Student: Which surface does this 64-residue minibinder cover on the DUF29 domain-containing protein from Methylobacterium?

Target: MVEPAPGTPAALVRRLLANLLKAALTADDRHSLAWRQEARRIRSQLMANPSALERLKIDGLWWLAIGDAEAPELRAEEKMIEWGQPKICPITIAEISASDFDVDRAVQHLRETAATG

Starting binder: SSLFEEAVRELPKSAQGFARAVREEAKKIKDPKKRKEALTDVKTMLAAALPYTAEEVDKILLEQ

Predicted starting complex, target first:
């Protein structure tokens, strides 16, 4: 029995970005850790077929992920940091695919983007 | 209400603005191949968010 996500590369990237964003925006370290762990799992799943990522356009998926991260019913009790939404995804497909991709660095990058926005 | 607007309304509100903006810019492109390339972000988005086949997404995006 699989996951809440459909499993296509686009859907997995959407979910990856949503988990990274939730981890970045929450003030709750336990929830941040859980979302980082899920992001790592999803990234590992994507890397089973990395060629599938080469042509994906990420900016539309980024806007979907923003919607997922802001869904109150999923995390109604979660306090989320207010932020200005970048129009272009701060993380590229190339970065997600890189052998040195690190979830904690990605989350910190998003936090720094939120602080300036 | 168009097929495009019906599909877009099913997206999160933040994604709706992006989808509409990309479509409006794509309408300015006369070359059908380049216009299709410009719509790839929206095609990817619709396919990732909604239960459409690739053919259905192409039909939605061909609408004026």

Tutor: It covers the target's stretch from Lys57 to Gly67, which is mostly helical, and Ala10 on another helix, mainly using its own second and third helices. All structures and outcomes here are computed predictions about the interface, not measurements.

Student: The first mutant is p.Glu10Ala + p.Ser14Gly. Binder Glu10, in helix 1, has no lasting target contact; Ser14, in helix 2, rests against target Trp63. Would you estimate that binding improves, suffers or holds?

Tutor: It is predicted to improve, so this becomes the working design. Binder Ala10 makes no steady contact either, and Gly14 only grazes Trp63. Removing the side chain may ease the fit beside that ring, but neither change can be credited alone.

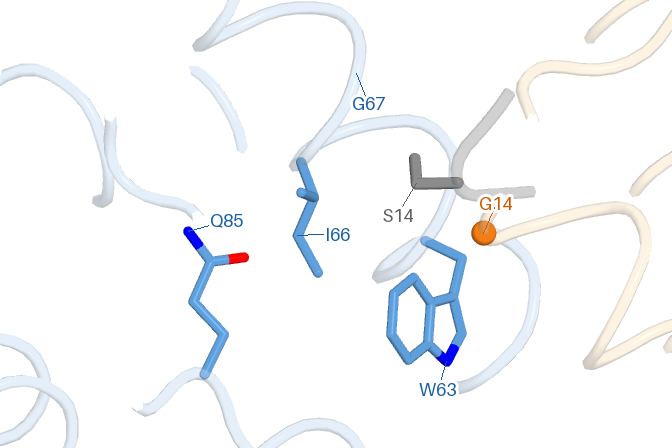
The p.Ser14Gly site near target Trp63 and Gly67, with the old residue gray, the new orange and the target blue. In every panel, a dashed line is a polar contact in that particular model; some don't hold up in repeat predictions, and the text doesn't count them.

Student: Binder Asp41, in helix 3, touches target Lys57 and hydrogen-bonds to the Gly60 backbone, close to the like-charged Asp59. How would you characterise p.Asp41Trp?

Tutor: Strongly unfavourable for predicted binding, with no reliable pose. Tryptophan removes the charge repulsion, but its bulk and the lost hydrogen-bond acceptor probably cost more.

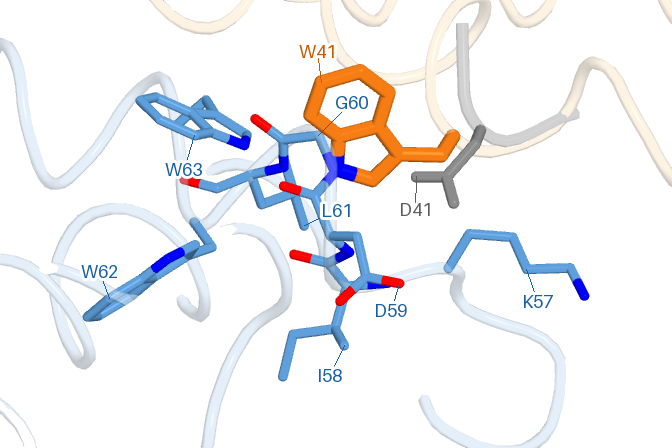
Here p.Asp41Trp is overlaid on the earlier pose, near target Lys57, Asp59 and Gly60.

Student: Binder Met45, in helix 3, lies against target Gly60 and Leu64. Which way does affinity move with p.Met45Ser?

Tutor: Sharply downward in the prediction, and the binder's placement becomes uncertain. Small, polar serine probably cannot fill the space that methionine occupies over the glycine.

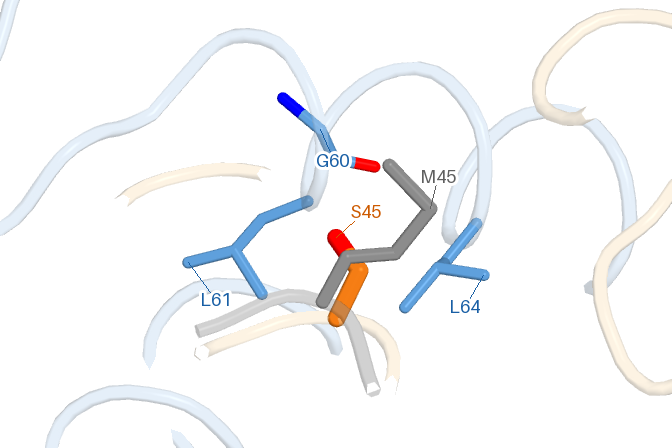
Target Gly60, Leu61 and Leu64 with p.Met45Ser superimposed on the earlier pose.

Student: Binder Ala48, in helix 3, contacts target Ala10. Does p.Ala48Lys outperform the working design?

Tutor: No, it is predicted to fall far short, without a dependable pose. A long, charged side chain probably fits poorly where a methyl group meets the target helix.

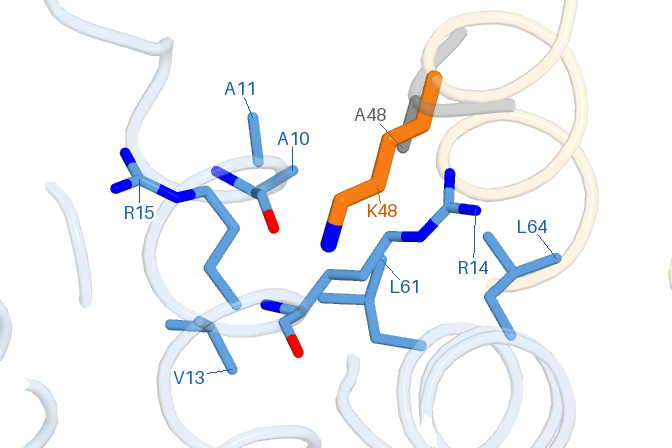
An overlay of p.Ala48Lys on the earlier pose, beside target Ala10 and Arg14.

Student: Binder Gly14 just brushes target Trp63. Would p.Gly14Phe be worth keeping?

Tutor: No, modelled binding declines steeply and no clear arrangement emerges. Aromatic rings can stack, but there may be no room for another here.

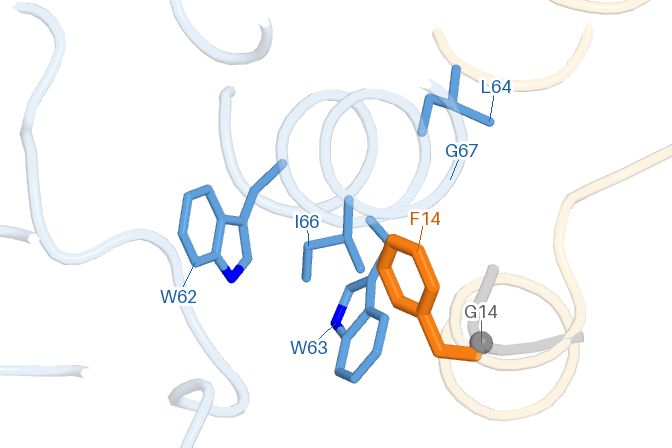
Here p.Gly14Phe is placed on the earlier pose, near target Trp63 and Gly67.

Student: Binder Thr40, in helix 3, leans on target Lys57. How would you classify p.Thr40Gln?

Tutor: As strongly affinity-reducing in the prediction, with the docking unresolved. Compact, branched threonine may suit this target loop better than flexible glutamine, though that contact hardly explains so large a loss.

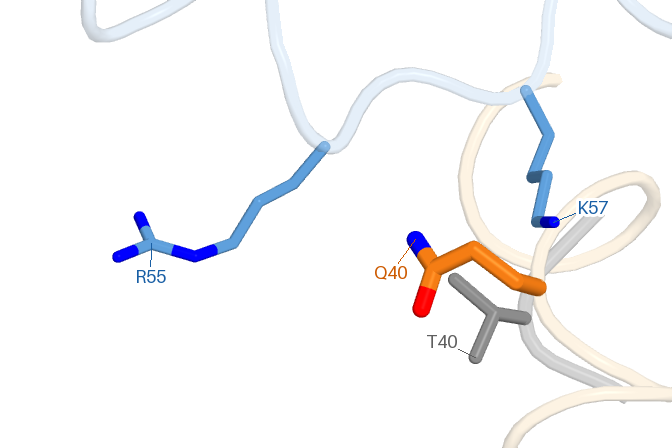
The p.Thr40Gln change beside target Arg55 and Lys57.

Student: In binder helix 2, Ala15 skims target Trp63 and Leu64, while Phe18 covers Asp59, Gly60 and Trp63. What is your estimate for p.Ala15Leu + p.Phe18Ser?

Tutor: Binding is expected to be badly impaired, and no trustworthy pose remains. Serine may forfeit aromatic packing, or leucine may crowd the interface; their effects cannot be separated.

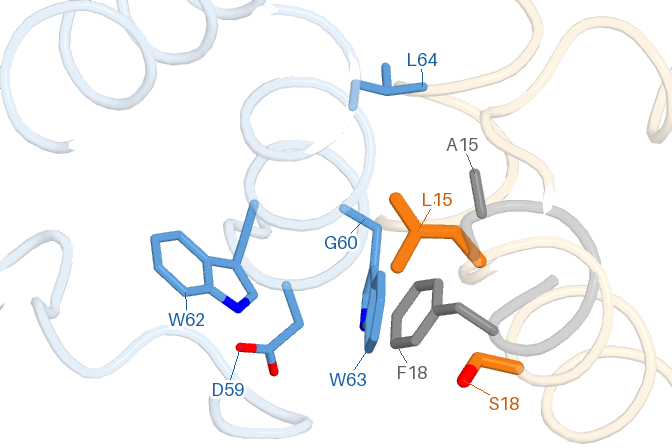
An overlay of p.Ala15Leu + p.Phe18Ser on the earlier pose, with target Gly60, Trp63 and Leu64.

Student: Binder Thr44, in helix 3, touches target Leu61. What is the effect of p.Thr44Asn?

Tutor: Favourable: predicted binding improves, and the change joins the working design. Asn44 still touches Leu61, reaches target Leu56 and hydrogen-bonds to the Lys57 backbone. Its amide extends farther than threonine's hydroxyl, which probably lets it engage that loop.

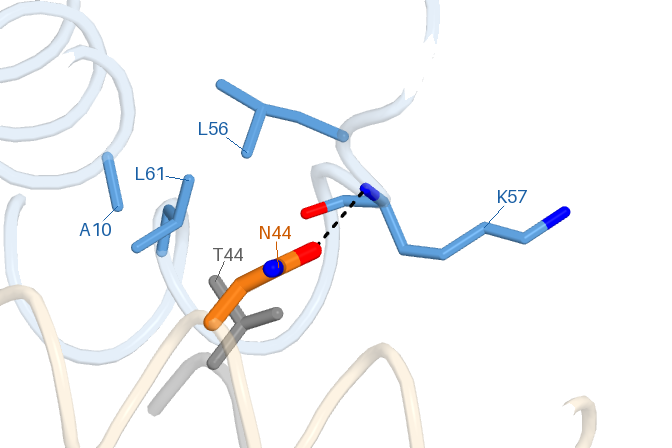
The p.Thr44Asn change among target Leu56, Lys57 and Leu61.

Student: Binder Ala47, also in helix 3, has no persistent target contact. Where does p.Ala47Leu take affinity?

Tutor: Upward, by prediction, so it is carried forward too. Leu47 makes no steady contact either, leaving the gain unexplained by the interface. It might help the binder's own packing.

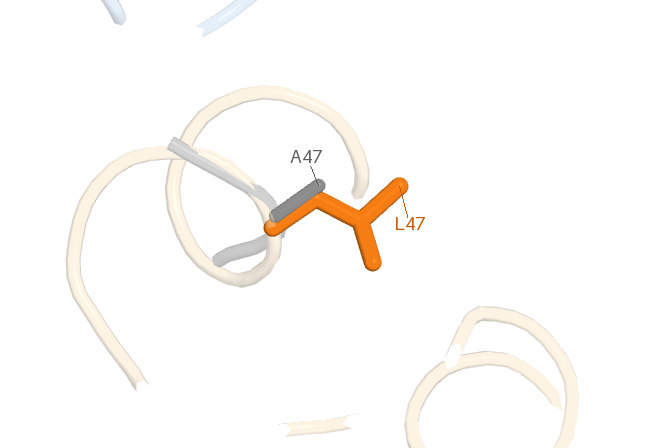
The p.Ala47Leu change, with no target residue near enough to draw.

Student: Binder Asp41 touches target Lys57 and hydrogen-bonds to the Asp59 and Gly60 backbone; Met45 meets Gly60 and Leu64. Does p.Asp41Tyr + p.Met45Lys beat the working design?

Tutor: No, its computed binding is far worse, with no convincing placement. Losing the carboxylate's hydrogen bonds and putting charge into a nonpolar contact could each contribute.

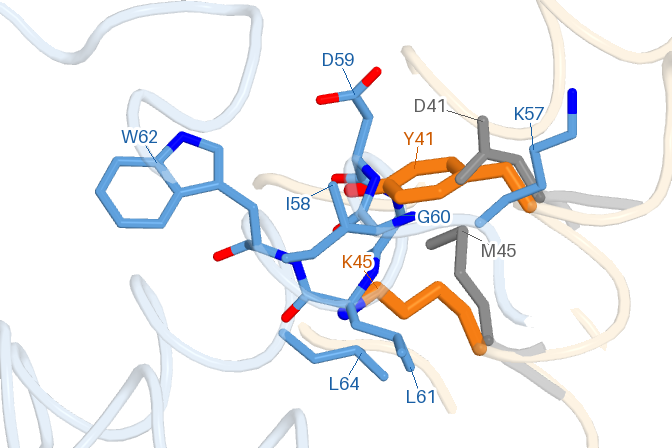
Here p.Asp41Tyr + p.Met45Lys is laid onto the earlier pose, by target Asp59, Gly60 and Leu64.

Student: Would p.Met45Thr be worth adopting at that same contact with target Gly60 and Leu64?

Tutor: No, predicted binding drops greatly. Thr45 still touches both, but binder Asn44 loses contact with target Leu61. The shorter, branched side chain probably fills the space less well and disturbs neighbouring packing.

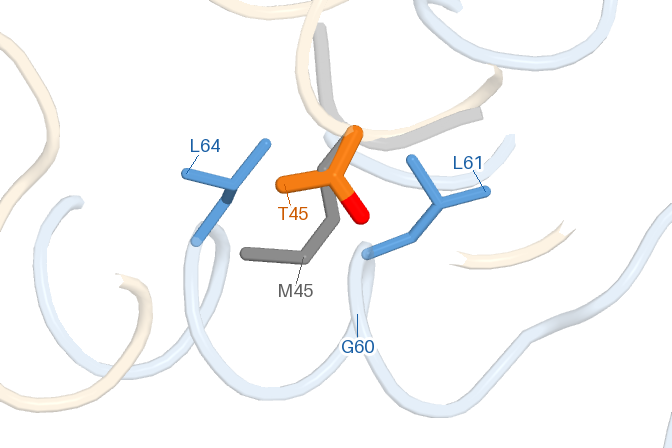
The p.Met45Thr change facing target Gly60, Leu61 and Leu64.

Student: Binder Ala49, in helix 3, sits against target Leu64. Is p.Ala49Ile affinity-enhancing, affinity-reducing or neutral?

Tutor: Markedly affinity-reducing, as modelled, and the pose is uncertain. Isoleucine suits leucine chemically, but this spot probably lacks room for its branches.

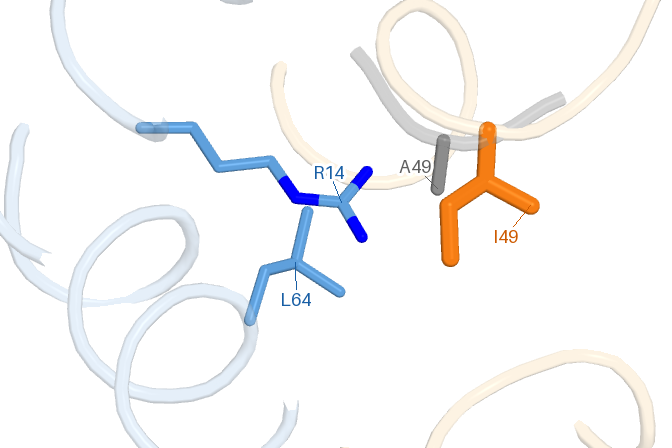
The p.Ala49Ile change near target Arg14 and Leu64.

Student: Binder Gly14 lightly touches target Trp63; Asn44 bonds to the Lys57 backbone and contacts Leu61. What do you expect from p.Gly14Leu + p.Asn44Asp?

Tutor: Much weaker predicted binding, without a settled pose. Leucine may crowd Trp63, while aspartate lacks asparagine's hydrogen-bond donor and adds charge. Either or both could be responsible.

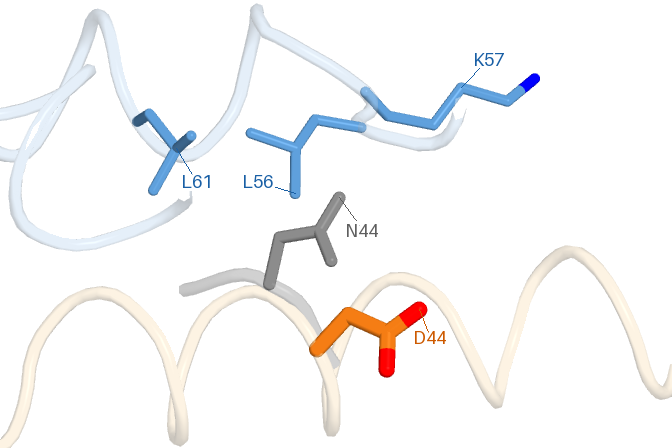
The p.Asn44Asp change overlaid on the earlier pose, with target Leu56, Lys57 and Leu61.

Student: Binder Phe18 covers target Asp59, Gly60 and Trp63. Ala48 touches target Ala10, and its backbone now hydrogen-bonds to target Arg14. How would you describe p.Phe18Ala + p.Ala48Lys?

Tutor: Very unfavourable for modelled binding, with no credible docking. The lysine was already damaging alone, so the cost of removing the ring remains unknown.

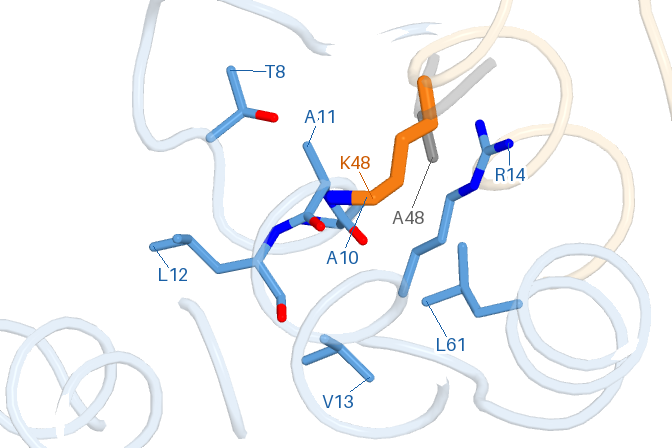
The p.Ala48Lys change superimposed on the earlier pose, near target Ala10, Ala11 and Arg14.

Student: With binder Ala48 against target Ala10 and Arg14, which direction does affinity take with p.Ala48Arg?

Tutor: Steeply downward, as computed, and the binder cannot be placed reliably. Arginine is probably too large, and may also repel Arg14.

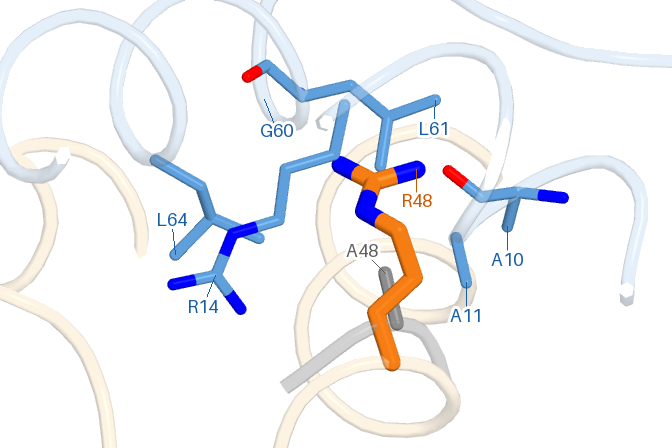
An overlay of p.Ala48Arg on the earlier pose, beside target Ala10, Arg14 and Leu61.

Student: Returning to binder Met45 on target Gly60 and Leu64, is it fair to say p.Met45Val outperforms the working design?

Tutor: No, it is predicted to underperform badly. Val45 keeps both contacts and binder Ala15 settles against Leu64, but Asp41 loses its hydrogen bond to the target's Asp59 backbone. Along with serine and threonine, this suggests that methionine's reach and shape matter beyond being nonpolar.

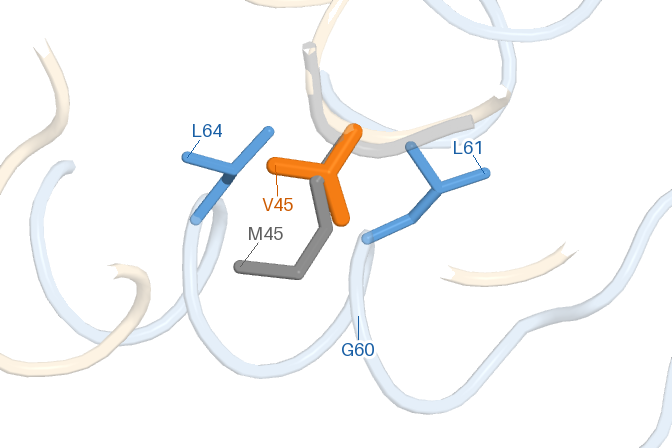
The p.Met45Val change beside target Gly60, Leu61 and Leu64.

Student: Would p.Ala48Met be worth keeping where the binder's alanine meets target Ala10 and Arg14?

Tutor: No, expected binding falls heavily, again with no reliable pose. Methionine is uncharged, so size is the likeliest problem it shares with lysine and arginine.

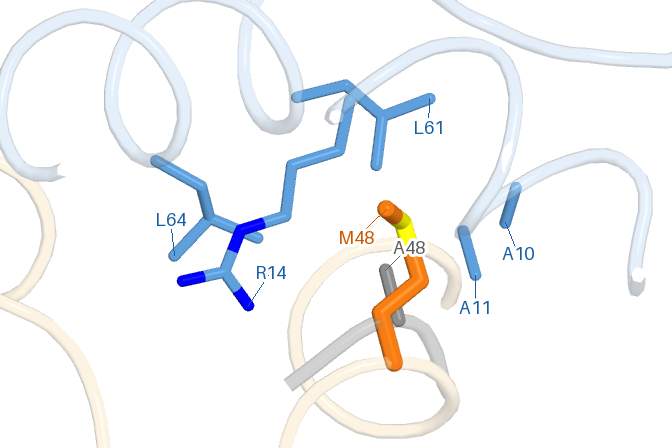
Here p.Ala48Met is laid onto the earlier pose, among target Ala10, Arg14 and Leu64.

Student: Binder Asp41 contacts target Lys57 and bonds to the backbone of Asp59 and Gly60. How do you classify p.Asp41Tyr alone?

Tutor: Strongly affinity-reducing in the prediction, with placement uncertain even though Met45 is intact. As with tryptophan, a bulky ring probably cannot replace a small carboxylate that accepts backbone hydrogen bonds.

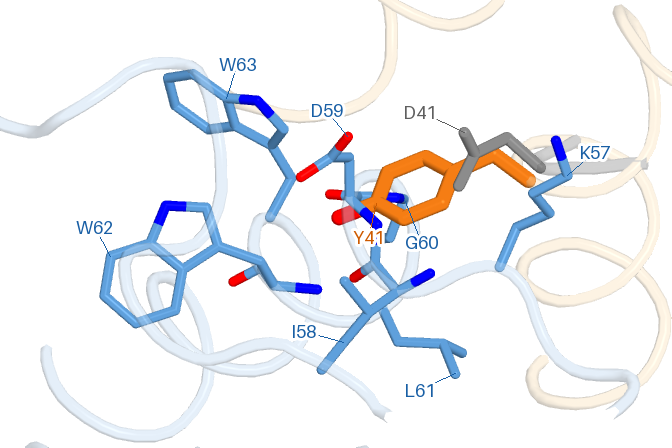
Target Lys57, Asp59 and Gly60 with p.Asp41Tyr superimposed on the earlier pose.

Student: Which design ranks best overall?

Tutor: The one carrying p.Glu10Ala + p.Ser14Gly + p.Thr44Asn + p.Ala47Leu. Its predicted binding is far better than the starting binder's, and its interface is modelled with confidence.

Its sequence: SSLFEEAVRALPKGAQGFARAVREEAKKIKDPKKRKEALTDVKNMLLAALPYTAEEVDKILLEQ

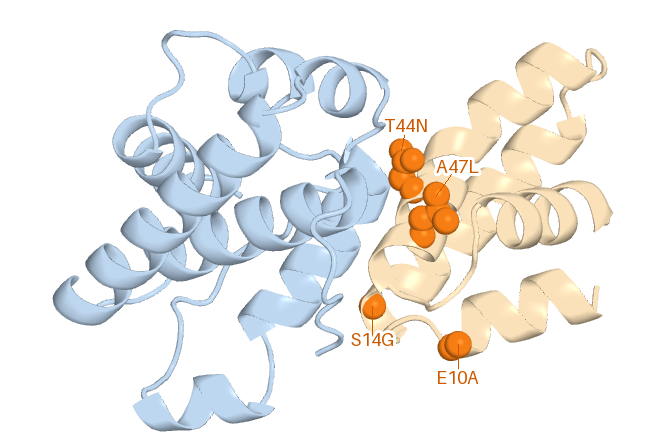
The whole final complex, with the target pale blue, the binder pale orange and side chains differing from the start as orange spheres.

Student: So what does this target want from a binder?

Tutor: The predictions favour short polar side chains that hydrogen-bond to the target's backbone: binder Asp41 to Asp59 and Gly60, despite the nearby negative charge, and Asn44 to Lys57, with Thr40 alongside. They also favour long, flexible, nonpolar Met45 over target Gly60 and Leu64. Binder Phe18 covers target Trp63 and Pro12 touches Leu64, although no mutant isolates either contribution.

Around those contacts, small binder residues are preferred: glycine at 14 and alanine at 48 and 49. Leucine is favoured at 47 without any steady target contact. The changes to avoid, on these predictions, are added bulk at 14, 48 or 49, aromatic rings at 41, glutamine at 40 and shorter side chains at 45.